# Reading a nanobody interface with acyl carrier protein

The target is an acyl carrier protein from Cytophagales, a member of the family of small, acidic proteins that carry growing fatty acid chains.

Target sequence: MDTKSRVTDILASFGINASQLSGDAHFTRDLGLDSLDTVDLIMQLEQTFGIRIPDEDYPKLTTFQGVLDYLAQEHHAEVAA

Starting nanobody sequence: DVQLVESGGGLVQPGGSLRLSCAASGFTFGTDTMGWFRQAPGKEREFIGAINWRSGRTFYAVSVKGRFTISRDNSKNTLYLQMNSLRPEDTAVYYCAAIESDPDNGFVMRYYWGQGTLVTVSS

This is the structural model for those sequences.
């Protein structure tokens, strides 16, 4: 299962369907997540992809595309080519 | 600065109840979310549940759903955890957490942690 599909499945748990996801959709401003949801999102990303996300990186994760870009960096050998 | 002080921990029999308190002070930001975590000996810290102050919406880990209830008292700036039907596997140090959101985007920015209060469930 590719990274985009895995992130989309996580977002489905928040009631966000794929038709709402543009690359620049903001999780809080456009998609209605509150601060509780953003905590949950970070935890699910860490667990799903086996990574630790330092709080200095949280500003990179505010949009769908931002999350995909961040995870591509973490999976550099799999997606950079 | 943010300070969180948990209290109410102690020894309780299986099947018993206990109410934890978390007194919060020093908040100067819009704190939308507070929560409870626990850490049993030799285990990773485990999420228990959280509450959004504004909406009152709560979310609980499956392991405690139906047994634990999170509530708050805005006038006292205090978070509560009501624990019912306690089991030996609930034995842990219980931590209160406050979650600060970035004012520019509303996304989680950092966590503030209390010192913890020990709950022991044993016959």

The site centres on the target helix running from S35 through M43, where hydrophobic and acidic side chains lie close together, and extends to nearby T28, Y58, L61 and T62. Residues are numbered sequentially along each chain, rather than by an antibody scheme.

All structures and outcomes here are computed, and none has been checked by experiment. Mutations are always in the binder, and each mutant is built on and compared with the reference, the best design so far.

## 1. G106P+V108I

Consider G106P+V108I, which is predicted to worsen binding greatly. In CDR3, G106 only grazes the target, while V108 rests against target T38, V39 and Y58 and hydrogen-bonds to T38 through its backbone. The mutant cannot be placed reliably on the target. Proline may restrict the loop, or isoleucine may crowd it, but their effects cannot be separated.

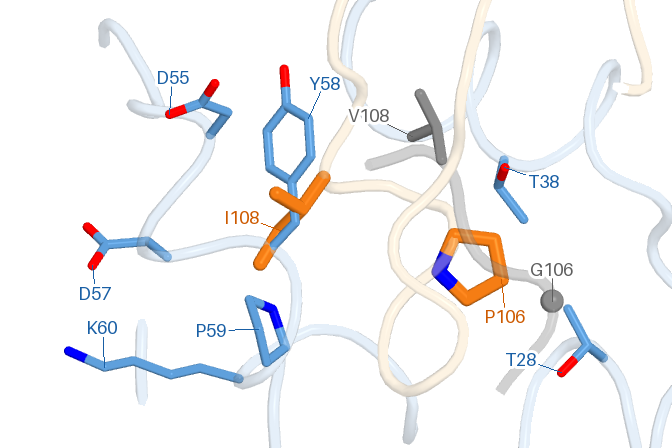
G106P+V108I laid onto the reference pose near target T28, T38 and Y58, with old side chains gray, new ones orange and target residues blue. These views use one predicted model apiece and draw its polar contacts as dashes; the text goes by what most predictions agree on, which may be fewer bonds.

## 2. F59K

The F59K mutant is expected to be better able to bind the target. In CDR2, phenylalanine merely brushes target L36 and D40. Lysine lies against both and forms salt bridges with target D37 and D40. Its hydrocarbon stem and positive tip seem well matched to a leucine bordered by acids. This mutant becomes the reference.

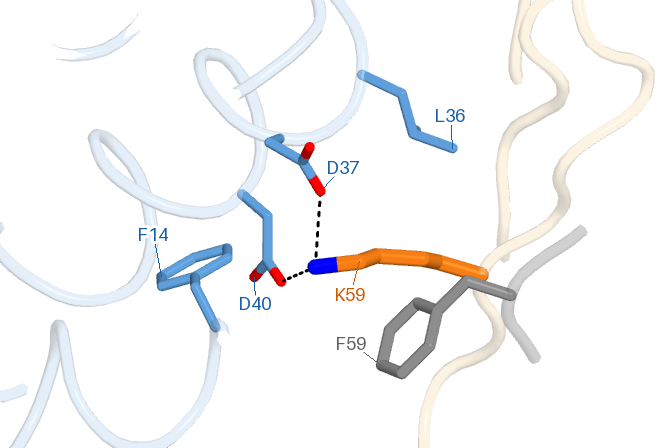
F59K beside target L36, D37 and D40.

## 3. V108Y

V108Y appears highly detrimental to predicted binding. Valine's packing and backbone hydrogen bond disappear, leaving tyrosine only skimming target P59. Binder N105 also loses its contacts with target H26 and T28, suggesting that the ring is too large to fit without displacing CDR3. V108 stays.

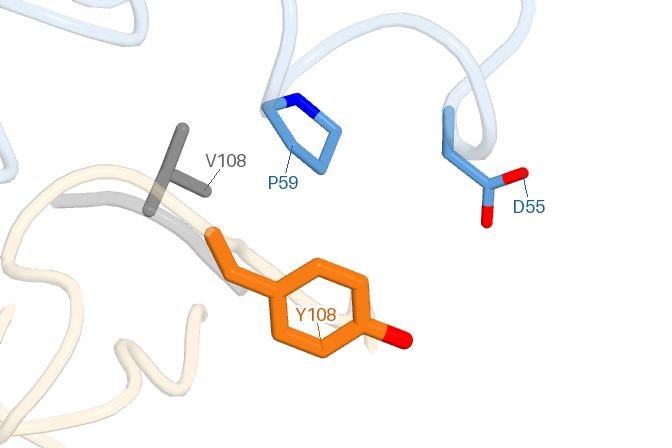
V108Y near target D55 and P59, with the old binder laid onto the new pose.

## 4. F107M

Should the binder carry F107M, its affinity is predicted to fall. This CDR3 phenylalanine nestles among target F27, T38, L41, I42, L61 and T62. Methionine keeps only T38, L61 and T62, so a flexible chain probably fills this largely hydrophobic pocket less well than a broad ring. F107 is retained.

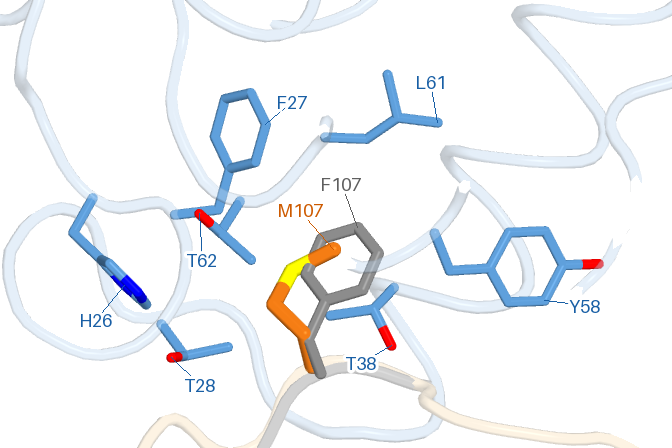
F107M among target F27, T38, L61 and T62.

## 5. N52H+G106Y

For N52H+G106Y, the computed affinity improves. Both original residues make only glancing contact in the reference. Now H52 in CDR2 leans on target L36, and Y106 in CDR3 covers target T28, D34, S35 and T38.

The added packing may outweigh the hydrogen bonds that binder D32 and T33 lose with target S35, and the approach of binder R45 to the similarly charged target R52. Neither mutation can be credited alone from this comparison. Both enter the reference.

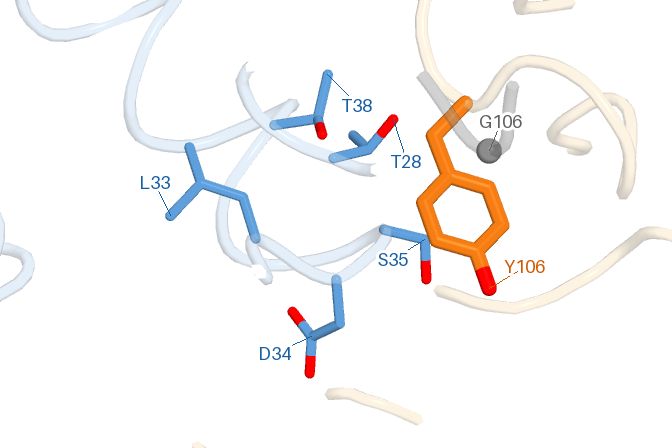
G106Y beside target T28, D34, S35 and T38.

## 6. K59Y

Consider K59Y, which sharply weakens modelled binding. Tyrosine still touches target D40, but gives up the salt bridge to it and the packing against target L36. Losing the positive charge probably contributes, and the rigid ring may also fit poorly. The reference keeps K59.

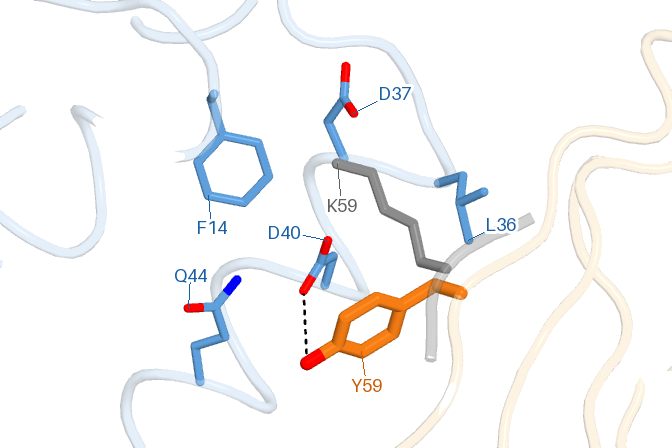
K59Y near target L36, D37, D40 and Q44.

## 7. K59N

K59N is predicted to leave the nanobody less able to bind. Asparagine hydrogen-bonds to target D40, but the shorter side chain no longer reaches target L36. A neutral hydrogen bond apparently cannot replace lysine's combination of charge and reach, and the reference is unchanged.

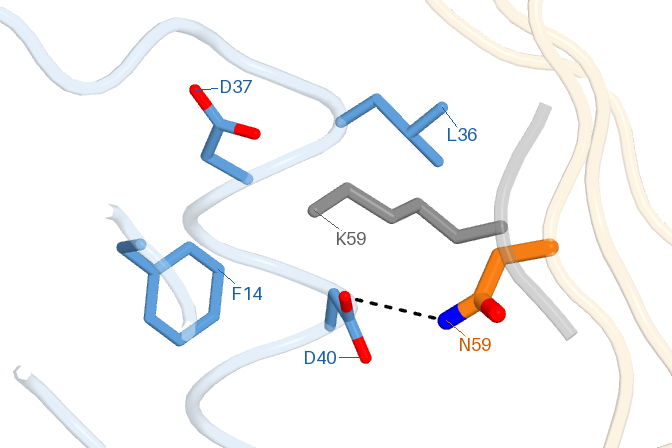
K59N beside target L36, D37 and D40.

## 8. H52W+M109Y

H52W+M109Y appears very damaging to computed binding. In the reference, H52 meets target L36, and M109 in CDR3 lies against target T38, V39 and Y58. No dependable binding arrangement emerges for the mutant. Both replacements add bulk, so crowding is plausible at either position. Neither is carried forward.

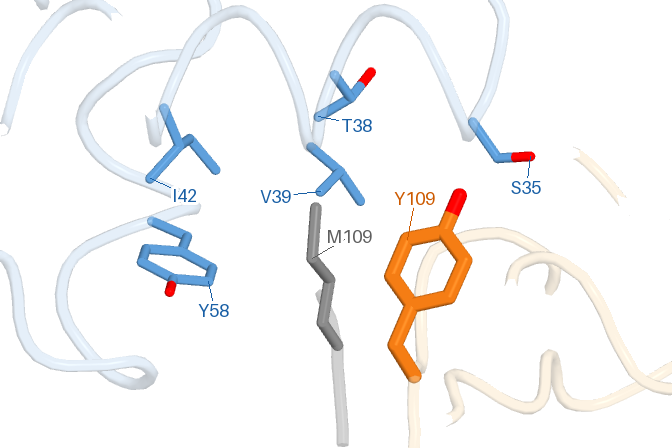
M109Y laid onto the reference pose near target T38, V39 and Y58.

## 9. Y106I

Should the binder carry Y106I, its affinity is expected to drop. Isoleucine preserves contact with target T28, D34 and S35 but loses T38. Binder T33 regains its hydrogen bond to target S35, apparently without making up the difference. Tyrosine's flat ring seems to span this surface better, and it stays.

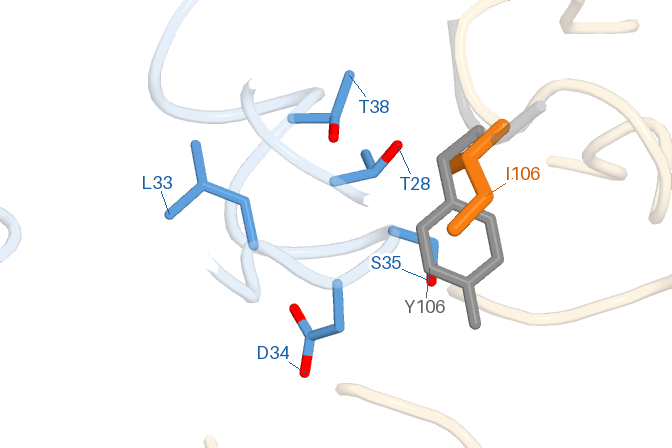
Y106I beside target T28, D34, S35 and T38.

## 10. Y111F

For Y111F, the predicted affinity rises. Removing the hydroxyl from this CDR3 ring preserves packing against target Y58 and ends contact with target D55. No new contact explains the gain, although phenylalanine may avoid the cost of partly burying a polar group. Y111F joins the reference.

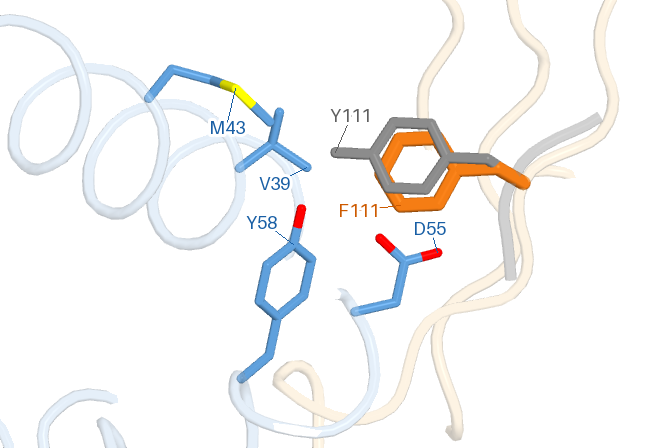
Y111F near target D55 and Y58.

## 11. F107I

Consider F107I, which is expected to impair binding severely. Of the pocket that phenylalanine occupies, isoleucine touches only target T62. Neighbouring binder Y106 also loses target D34, S35 and T38, suggesting that the F107 ring helps seat this stretch of CDR3. Contacts gained by binder T33 and K59 do not compensate, and F107 remains.

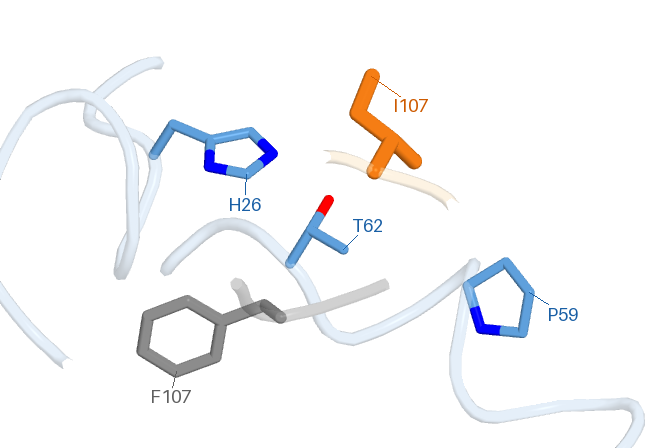
F107I near target H26, P59 and T62, with the old binder laid onto the new pose.

## 12. Y106L+M109R

The Y106L+M109R mutant is predicted to be far less able to bind. The original residues both touch target T38, with M109 extending to target V39 and Y58. The mutant's placement is too uncertain to assign contacts. Arginine could be costly on that mostly nonpolar patch, but losing the Y106 ring may matter too. The reference stands.

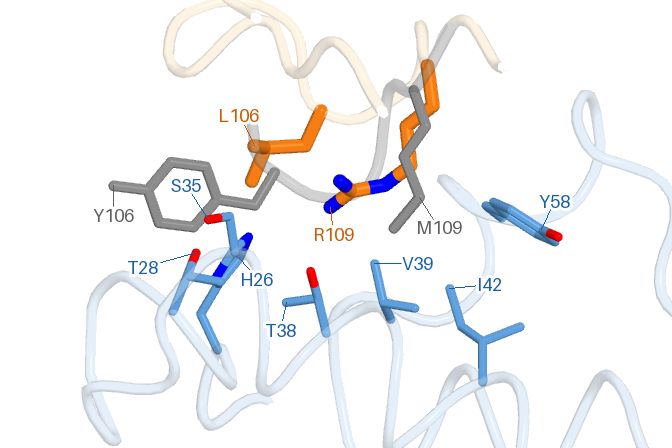
Y106L+M109R laid onto the reference pose near target T28, T38, V39 and Y58.

## 13. K59M

K59M appears detrimental to modelled binding. Methionine resembles lysine in shape and keeps the packing against target L36 and D40, but cannot form the salt bridge. This comparison points to the charge itself as valuable, and K59 is kept.

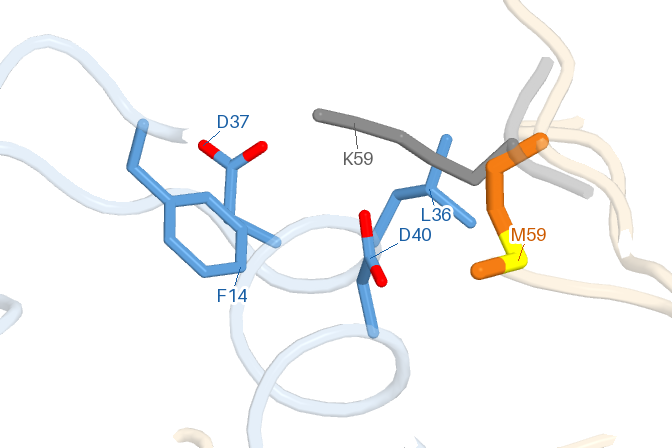
K59M beside target L36, D37 and D40.

## 14. K59F+Y106L

Should the binder carry K59F+Y106L, its affinity is predicted to decline. F59 adds contact with target V39 but forfeits the salt bridge to target D40, while L106 loses target T38. A new salt bridge between binder E44 and target R52 does not rescue the mutant. Both losses echo earlier single mutations, though their shares here are unknown. Neither mutation is adopted.

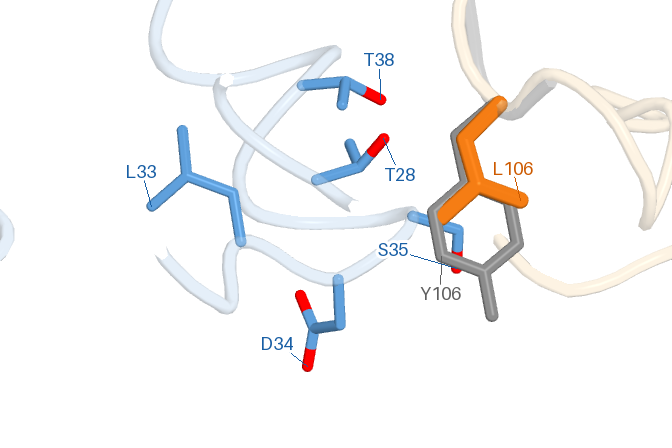
Y106L beside target T28, D34, S35 and T38.

## 15. T58I

For T58I, the modelled affinity holds about steady. Either side chain at this CDR2 position scarcely reaches target L36, which may explain why trading a hydroxyl for hydrocarbon matters little. Binder K59 gains a salt bridge to target D37 without a clear overall benefit. The reference keeps T58.

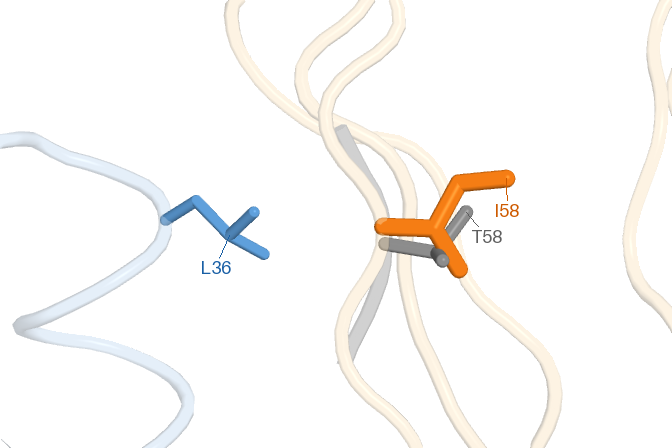
T58I near target L36.

## 16. H52L

Consider H52L, which leaves predicted binding essentially alone. Leucine rests against target L36 as histidine does, while binder D32 loses contact with target S35. Position 52 seems to supply packing that does not require histidine's polar ring. With no clear gain, H52 stays.

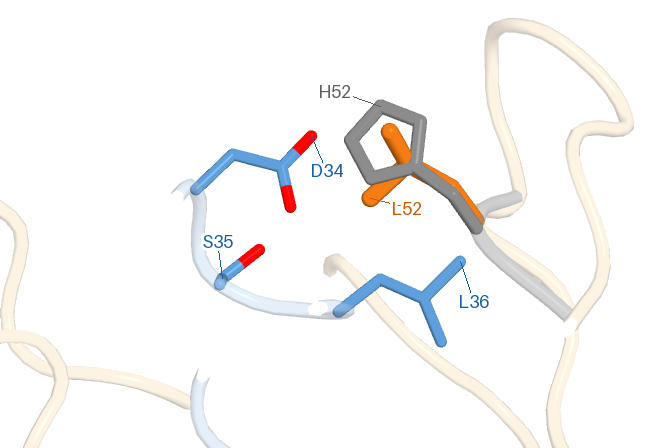
H52L beside target D34, S35 and L36.

## 17. F107V

F107V is expected to leave the nanobody much less able to bind. Valine loses the pocket contacts and only skirts target T28, R29 and T62. The binder shifts, its T33 gaining contacts with target S35 and L36 while its Y106 loses target D34 and S35. Valine is probably too small to anchor the loop, and the reference is retained.

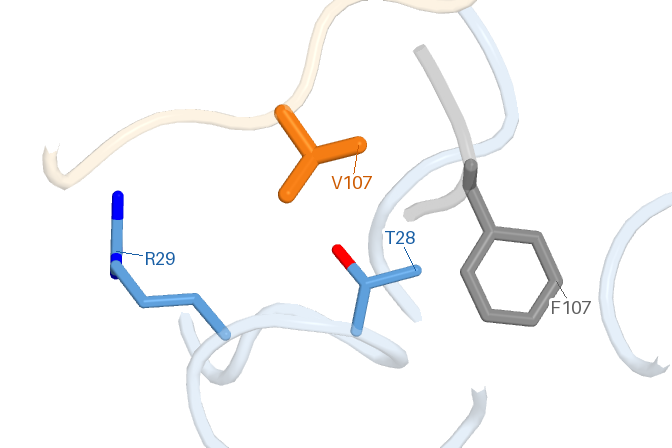
F107V near target T28 and R29, with the old binder laid onto the new pose.

## What this target wants from a binder

The best design overall carries N52H+F59K+G106Y+Y111F. It is predicted to bind far better than the starting nanobody, and its interface is modelled with confidence.

Final sequence: DVQLVESGGGLVQPGGSLRLSCAASGFTFGTDTMGWFRQAPGKEREFIGAIHWRSGRTKYAVSVKGRFTISRDNSKNTLYLQMNSLRPEDTAVYYCAAIESDPDNYFVMRFYWGQGTLVTVSS

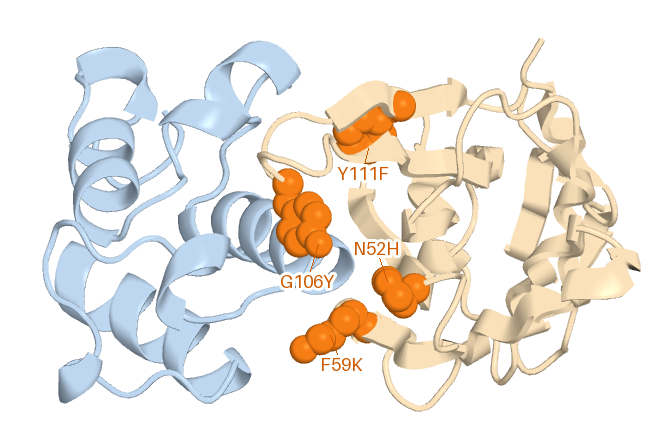
The final complex, with the target pale blue, the binder pale orange and the side chains of N52H+F59K+G106Y+Y111F as orange spheres.

The predictions favor an aromatic CDR3 built around F107, whose ring fills the pocket lined by target F27, I42, Y58 and L61. Beside it, they favor tyrosine at 106 to cover target T28, D34, S35 and T38, and phenylalanine over tyrosine at 111 against target Y58. Binder I99 and M109 extend the nonpolar contact onto target V39, and framework F37 and F47 meet target M43, though none of these is varied alone.

In CDR2, the predictions favor a long, positive side chain at 59, lying along target L36 and pairing with target D40. Binder R57 similarly pairs with target D34 and D37. Histidine and leucine serve about equally at binder position 52, as do threonine and isoleucine at 58.

The changes to avoid are smaller, nonaromatic residues at binder position 107, neutral residues at 59, a branched aliphatic in place of Y106, and tyrosine at 108. Proline at 106, tryptophan at 52, and tyrosine or arginine at 109 also warrant caution, although the evidence against them comes only from paired mutations.